# A helical minibinder against a GreA/GreB C-terminal domain protein

The starting design was a 68-residue minibinder that laid its first and third helices across a mostly helical face of the target, a transcription elongation factor GreA/GreB C-terminal domain-containing protein from Hahella. All structures and binding outcomes here were computed, not measured.

Target sequence: MIKADVIQQIISQLEDSLNIAVASAKAAHETATHEESVAENKYDTFGLEAAYLAEGLSRQVDELTQALQMYRNGKFVDFEDDMVRLGALVTLESEDGECRNYFLGPAGGGIEVRIGEESCKVVTPTSPLGQAMMGKSVDDEVSMLINGEHHLYNVLQAK

Starting binder: QLERLKKLFPLFAEQLENQFGRSPTIDELEEMVYDDDDDSEFGFLSDRMRPNFRLFVRLYRREERRAR

A model of the two together, with the target as the first chain:
Amino acid sequence: MIKADVIQQIISQLEDSLNIAVASAKAAHETATHEESVAENKYDTFGLEAAYLAEGLSRQVDELTQALQMYRNGKFVDFEDDMVRLGALVTLESEDGECRNYFLGPAGGGIEVRIGEESCKVVTPTSPLGQAMMGKSVDDEVSMLINGEHHLYNVLQAK
Amino acid sequence: QLERLKKLFPLFAEQLENQFGRSPTIDELEEMVYDDDDDSEFGFLSDRMRPNFRLFVRLYRREERRAR
Repeated sequence: MIKADVIQQIISQLEDSLNIAVASAKAAHETATHEESVAENKYDTFGLEAAYLAEGLSRQVDELTQALQMYRNGKFVDFEDDMVRLGALVTLESEDGECRNYFLGPAGGGIEVRIGEESCKVVTPTSPLGQAMMGKSVDDEVSMLINGEHHLYNVLQAK
Repeated sequence: QLERLKKLFPLFAEQLENQFGRSPTIDELEEMVYDDDDDSEFGFLSDRMRPNFRLFVRLYRREERRAR
């Protein structure tokens, strides 16, 4: 798995997500300003609440725009050591021997990209898994609490 | 007003499709936005998305009740 290919796929998915978020914000704005959404009496708050939704979606558009800029402007190269840090491409092995790839990115947590038959999920430093793996090195154990259960992983690769 | 929210819902569902593996239903979306034990290991719902989707679900359910 090549880090540059992961970055290109993250950018592609952020572009798609941004287009959908823009469409959502526009549609919510039209809902909030439509004549039928104007309050017909003092107890009808639908138009005001639709406007809050439209504003929230506009902030999401801004967030996606900033995330996209971070990836387009960032330099993401393979590191010379095996320490997990921001921009690392990491392979974790579960107790069952299942291996999964993660990219520790500045934004876009939850994005999954596919490169050939392999996949990679984006995690951020503020996410539980990102916090648990930050600063680890190959052969270190990563543990975290998921739905009340402890899960253990071993760092197989970090680049 | 419910019909307008029904037209908005596919756009919200599409935002989650890559992360969820398929478009969620309105019931699944409601469960996600109010689940205190969410799948946050990957940051599944961002701090921005959760309030937006929670507001949408609240509006949808209220207008659904009004239509009965």

On the binder's helix 1, Leu5 touched target Phe46, Leu8 and Leu11 covered the stretch from target Ala23 to Ala28, and Phe12 met target Leu53 and Leu57. On helix 3, Leu55 and Phe56 also leaned on target Leu53, while Asn52 hydrogen-bonded to the target's Gln60 and Gly56 backbone. Binder Phe42 reached from a loop to a separate patch around target Val123.

## Trial 1: L55H/L59R

L55H/L59R made predicted binding much weaker. Binder Leu55 had rested on target Tyr52 and Leu53, and Leu59 on target Glu49, but the variant could not be placed reliably. Polar side chains may suit this sheltered strip poorly, though the two mutations were not separated.

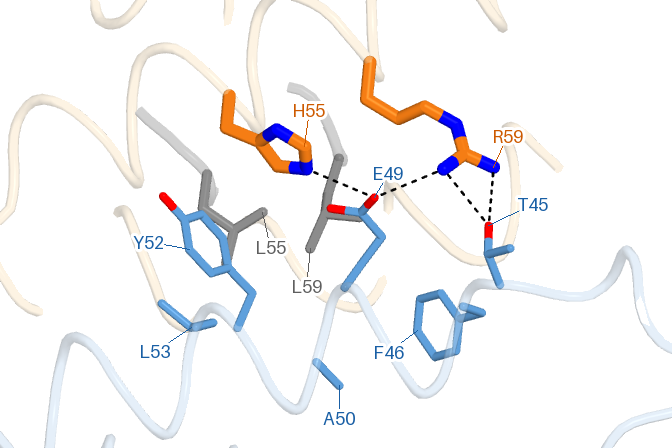
L55H/L59R near target Phe46, Glu49, Tyr52 and Leu53, with old side chains gray, new ones orange and target residues blue. Dashes in these pictures mark polar contacts in a single prediction; the text counts only contacts that most of the models share.

## Trial 2: N18V

With N18V, predicted affinity increased, and the variant became the working design. Binder Asn18 had only grazed target Gln13, whereas valine settled against target Asp16. A compact nonpolar group probably fitted this helix surface better, even though binder Arg4 lost a salt bridge and Phe12 left target Leu53.

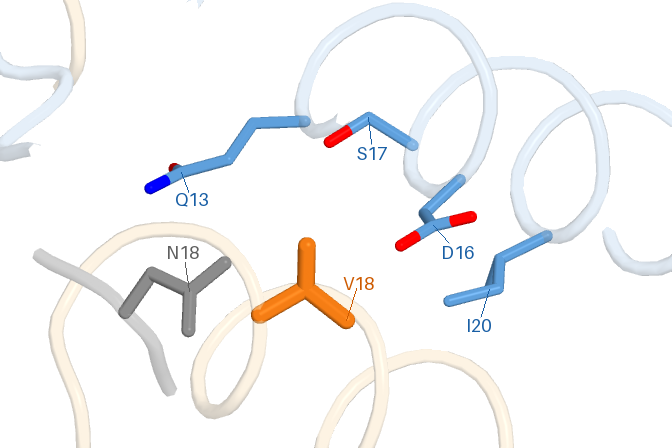
N18V beside target Gln13, Asp16, Ser17 and Ile20.

## Trial 3: E63D

E63D was predicted to impair binding severely. Binder Glu63 had lain against target Phe46, which aspartate, one methylene shorter, hardly reached. Side-chain length seemed to matter here, and new polar contacts from binder Arg62 to target Asp44 and Thr45 did not compensate.

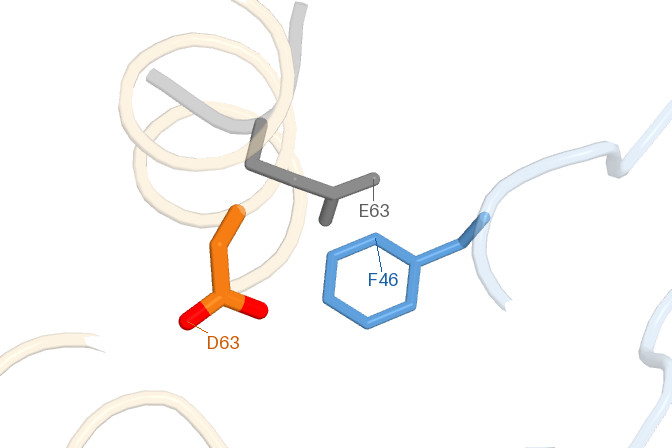
E63D next to target Phe46.

## Trial 4: L59F

The modelled interaction got far weaker with L59F. Binder Leu59 had touched target Glu49, and phenylalanine left no dependable pose. Since both are hydrophobic, the rigid ring's size or shape was the likely problem.

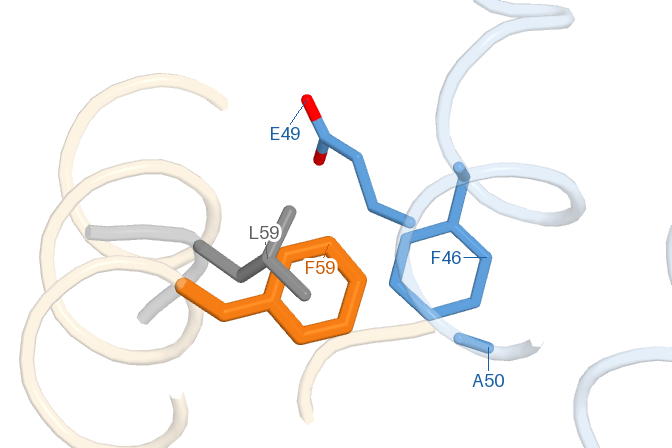
L59F among target Phe46, Glu49 and Ala50.

## Trial 5: Q1V/F42M/L59F

Q1V/F42M/L59F sharply decreased predicted affinity. Binder Gln1 had contacted target Phe46, and Phe42 the target's Gly110, Lys121 and Val123. No trustworthy complex emerged, but L59F had done that alone, so little was learned about its companions.

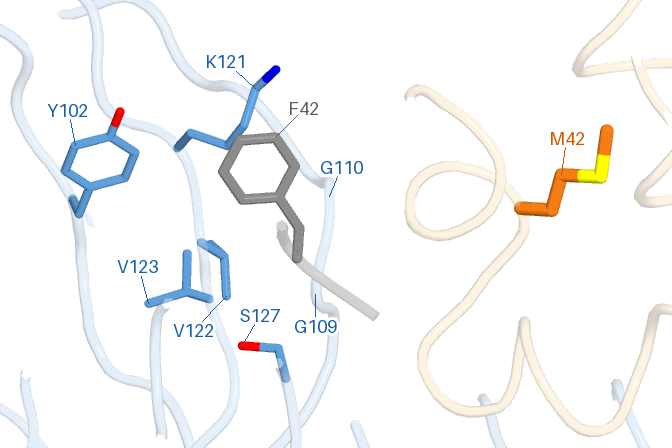
F42M, with the variant laid onto the earlier design's pose, near target Gly110, Lys121 and Val123.

## Trial 6: F20R/F42M

F20R/F42M was expected to hurt considerably. Binder position 20 had no consistent target contact with either residue, while Met42 let go of the patch Phe42 had covered. Losing that ring was a plausible cause, although arginine could also have disturbed the binder's fold.

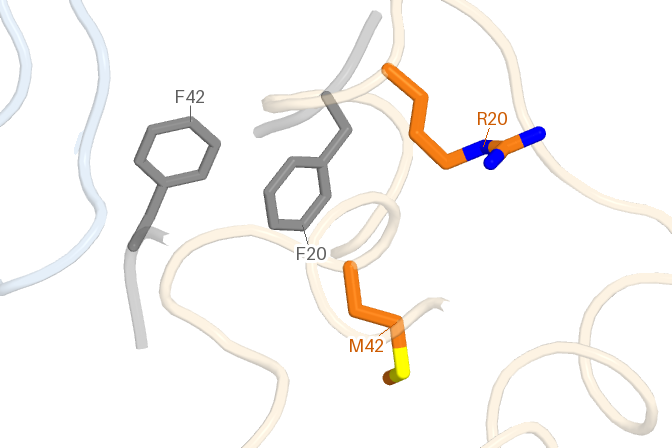
F20R/F42M, with the old binder laid onto the new pose and no target residue close enough to draw.

## Trial 7: Q1H/F12H

Predicted binding was much weaker for Q1H/F12H. Binder Gln1 had touched target Phe46, and Phe12 had spanned target Ser24 and Leu57; afterwards the pose was uncertain. A polar imidazole may be a poor substitute beside leucine, but this trial could not apportion the loss.

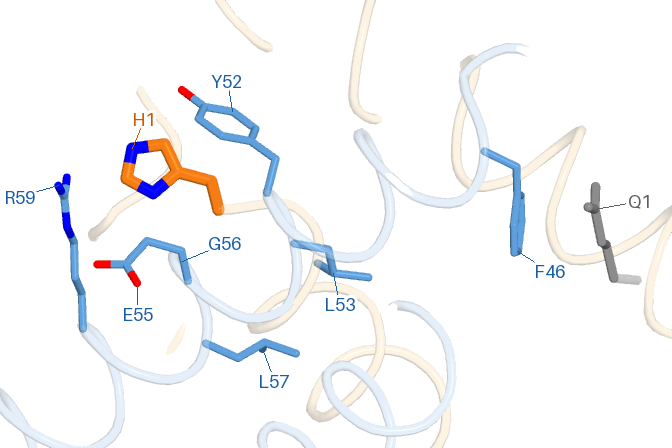
Q1H, with the variant laid onto the earlier design's pose, and target residues including Phe46 and Tyr52.

## Trial 8: E14K/E17K

E14K/E17K left predicted affinity essentially unchanged, and neither mutation was kept. Binder Lys14 lay on target Ile20 as glutamate had, while position 17 stayed clear of the target. The contact at 14 probably used the side chain's carbons, whatever its charge.

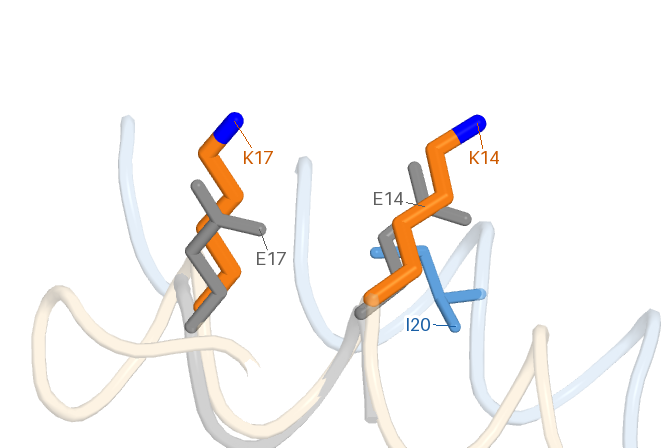
E14K/E17K with target Ile20.

## Trial 9: Q15E/E41D/F42Y

Q15E/E41D/F42Y greatly weakened the modelled interaction. Binder Glu15 kept glutamine's hydrogen bond to target Gln60 and added contact with Ile20. In the binder's loop, however, Asp41 lost a backbone hydrogen bond to target Ser127, and Tyr42 left the Val123 patch. That detachment may explain the result, though burying a charge at 15 could also have contributed.

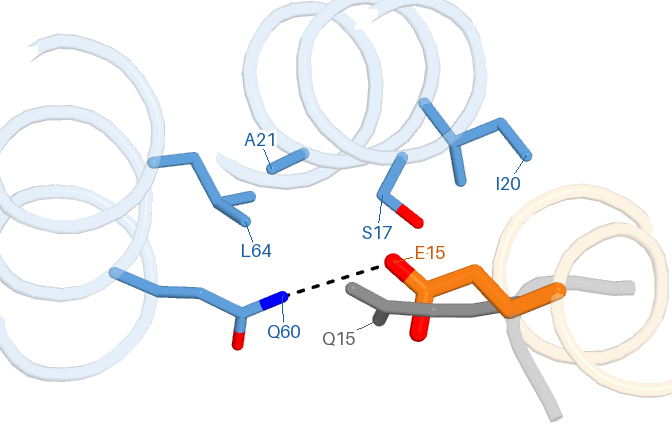
Q15E near target Ser17, Ile20 and Gln60.

## Trial 10: L5M/L11T/N52W

Predicted affinity fell steeply with L5M/L11T/N52W. Binder Met5 still touched target Phe46, and Thr11 kept target Ser24 but lost Ala23. Trp52 lay on target Tyr52 and Gly56 without asparagine's hydrogen bonds to Gly56 and Gln60. A small amide probably suited the backbone exposed at glycine better, although N52W was not tested alone.

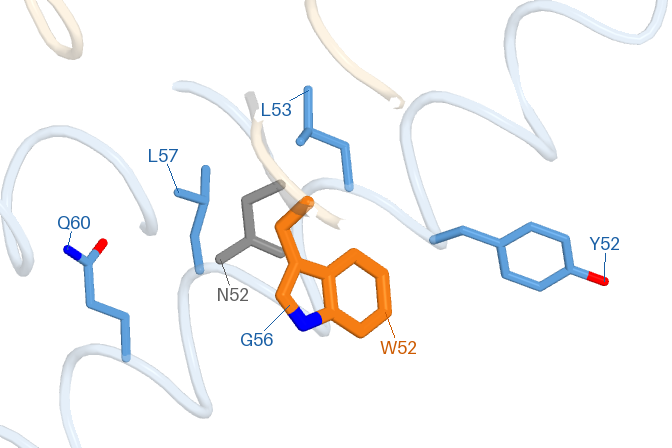
N52W against target Tyr52, Gly56, Leu57 and Gln60.

## Trial 11: F12Y/F20W/R66G

F12Y/F20W/R66G was predicted to impair binding heavily. Binder Phe12 had contacted target Ser24 and Leu57, Arg66 had paired with target Asp44, and Phe20 had no regular partner. With no credible pose to inspect, a buried hydroxyl, a lost salt bridge and a glycine-loosened helix all remained possible causes.

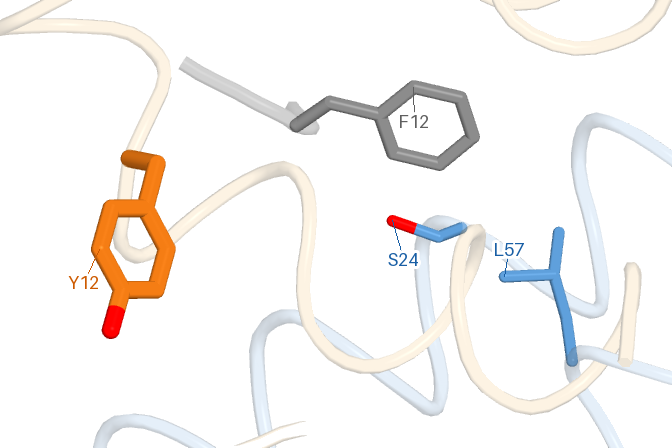
F12Y, with the variant laid onto the earlier design's pose, beside target Ser24 and Leu57.

## Trial 12: F20L/R48I/L55M

F20L/R48I/L55M made predicted binding weaker. Binder Ile48 traded arginine's salt bridge with target Glu63 for packing on that residue and Gln60. Met55 preserved leucine's contacts with target Tyr52 and Leu53, and position 20 remained away from the target. These contacts did not single out a cause.

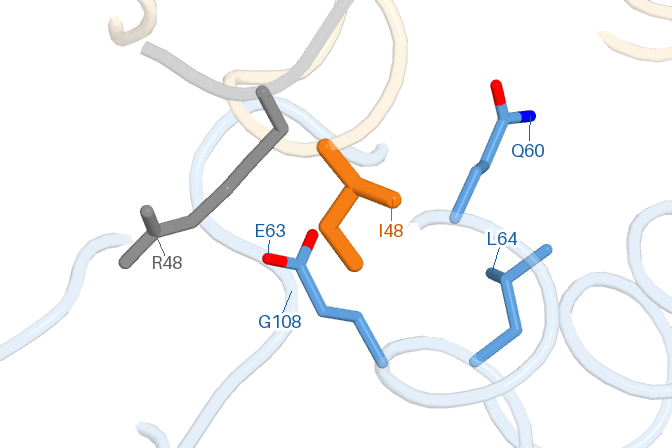
R48I near target Gln60, Glu63 and Leu64.

## Trial 13: Q1H/P51R/L59M

Q1H/P51R/L59M was predicted to improve binding, and all three mutations entered the working design. Binder His1 kept the contact with target Phe46, and position 51 made no lasting contact before or after. Met59 extended leucine's reach from target Glu49 to Phe46 and Ala50. A flexible chain may fit where phenylalanine could not, but removing proline might also have steadied helix 3.

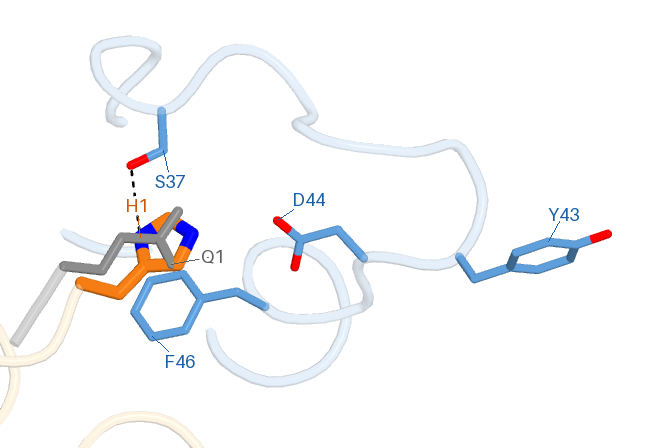
Q1H near target Tyr43, Asp44 and Phe46.

## Trial 14: E14K/E41N/M49E

The modelled interaction stayed about the same with E14K/E41N/M49E, so the working design stood. Binder position 14 again held target Ile20, position 41 was now unengaged with either residue, and Glu49 brushed target Gln60 as lightly as methionine had. These looked like tolerant, peripheral sites.

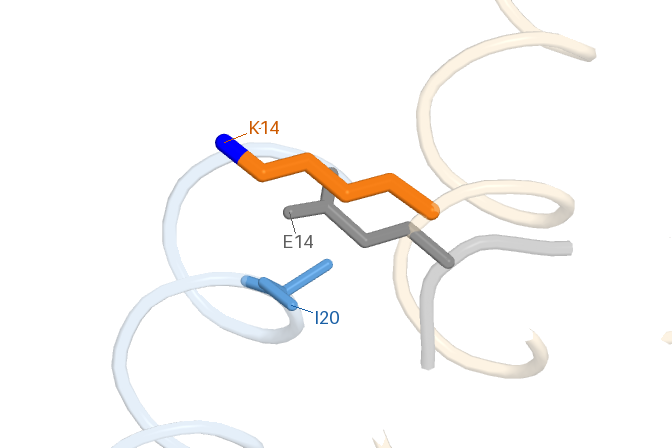
E14K beside target Ile20.

## Trial 15: V18A/F56L

V18A/F56L caused a large decrease in predicted affinity. Binder Val18 had covered target Asp16 and Ile20, which alanine no longer reached, while Leu56 still touched target Leu53. Binder Gln15 also lost its hydrogen bond to target Gln60. The result agreed with trial 2 on valine's value, though the smaller residue at 56 may have shared responsibility.

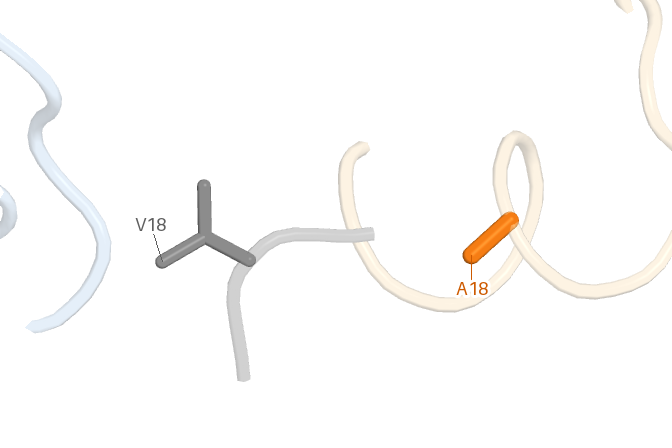
V18A, with the old binder laid onto the new pose and no target residue near enough to draw.

## Trial 16: L55M/F56Y/E63R

L55M/F56Y/E63R was expected to hurt badly. Binder Leu55 and Phe56 had both pressed on target Leu53, and Glu63 on target Phe46, but the variant found no reliable placement. Met55 had held its contacts in trial 12, so the added hydroxyl or the charge reversal seemed more suspect.

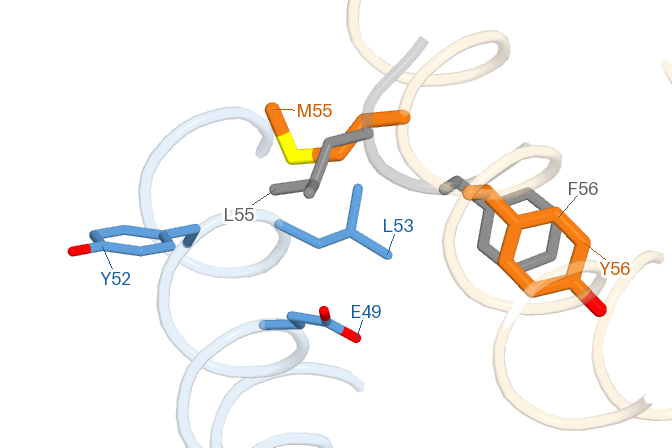
L55M/F56Y facing target Glu49, Tyr52 and Leu53.

## Trial 17: R4Q/R48V

Predicted binding was stronger with R4Q/R48V, and both mutations were carried forward. Binder Gln4 kept target Thr31, gained Phe46 and hydrogen-bonded to Glu35 in place of His34. Binder Arg48 had paired with target Glu63 but also sat close to the positive Arg59; valine packed on Arg59 and Gln60 without a charge. Relieving repulsion may have helped, yet the trial 12 variant also removed this arginine and fared worse, so the credit stayed with the pair.

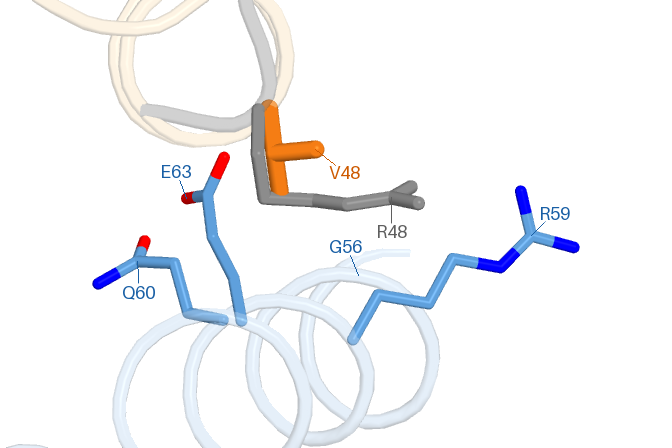
R48V near target Arg59, Gln60 and Glu63.

## Trial 18: E14H/F20Y

E14H/F20Y weakened the modelled interaction. Binder His14 retained target Ile20, but Tyr20 lost the contact Phe20 now made with target Gly110. Hydrogen bonds from binder Gln15 to target Ser17 and from the Val18 backbone to target Gln13 also vanished. Given position 14's earlier tolerance, tyrosine was the likelier cause.

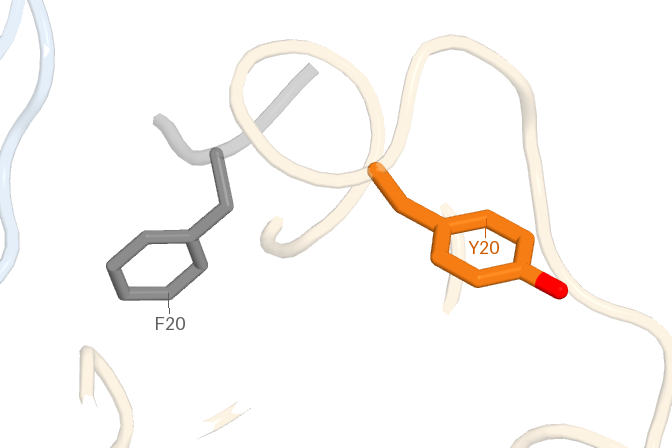
F20Y, with the old binder laid onto the new pose and no target residue within drawing range.

## The final design

The best design came from trial 17 and carried Q1H/R4Q/N18V/R48V/P51R/L59M. Its interface was modelled with confidence, and its predicted binding was much stronger than the starting design's.

Final binder: HLEQLKKLFPLFAEQLEVQFGRSPTIDELEEMVYDDDDDSEFGFLSDVMRRNFRLFVRMYRREERRAR

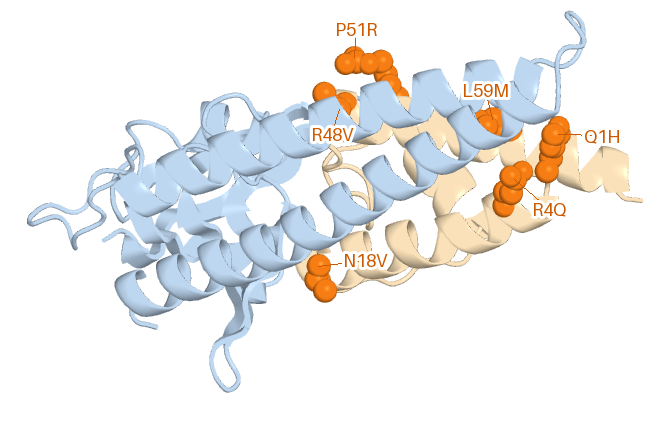
The final complex, with the target pale blue, the binder pale orange and side chains that differ from the start as orange spheres.

## What this target wants from a binder

The predictions favored nonpolar cover along the target's helices: binder Phe12, Leu55 and Phe56 around target Leu53 and Leu57, and Val18 against target Asp16 and Ile20. Near target Phe46, they favored a flexible hydrophobic residue at binder position 59 and glutamate's reach at 63. Binder Gln15 and Asn52 supplied neutral hydrogen-bonding partners for target Gln60. Gln4 and Val48 were favored as a pair, while position 14 accepted either charge.

The clearest substitutions to avoid were L59F and E63D, each predicted to be very costly alone. Evidence from combined mutations also argued against polar rings at binder positions 12, 55 and 56, tryptophan at 52, and replacing Phe20 or Phe42, although Phe42 was no longer among the final design's contacts.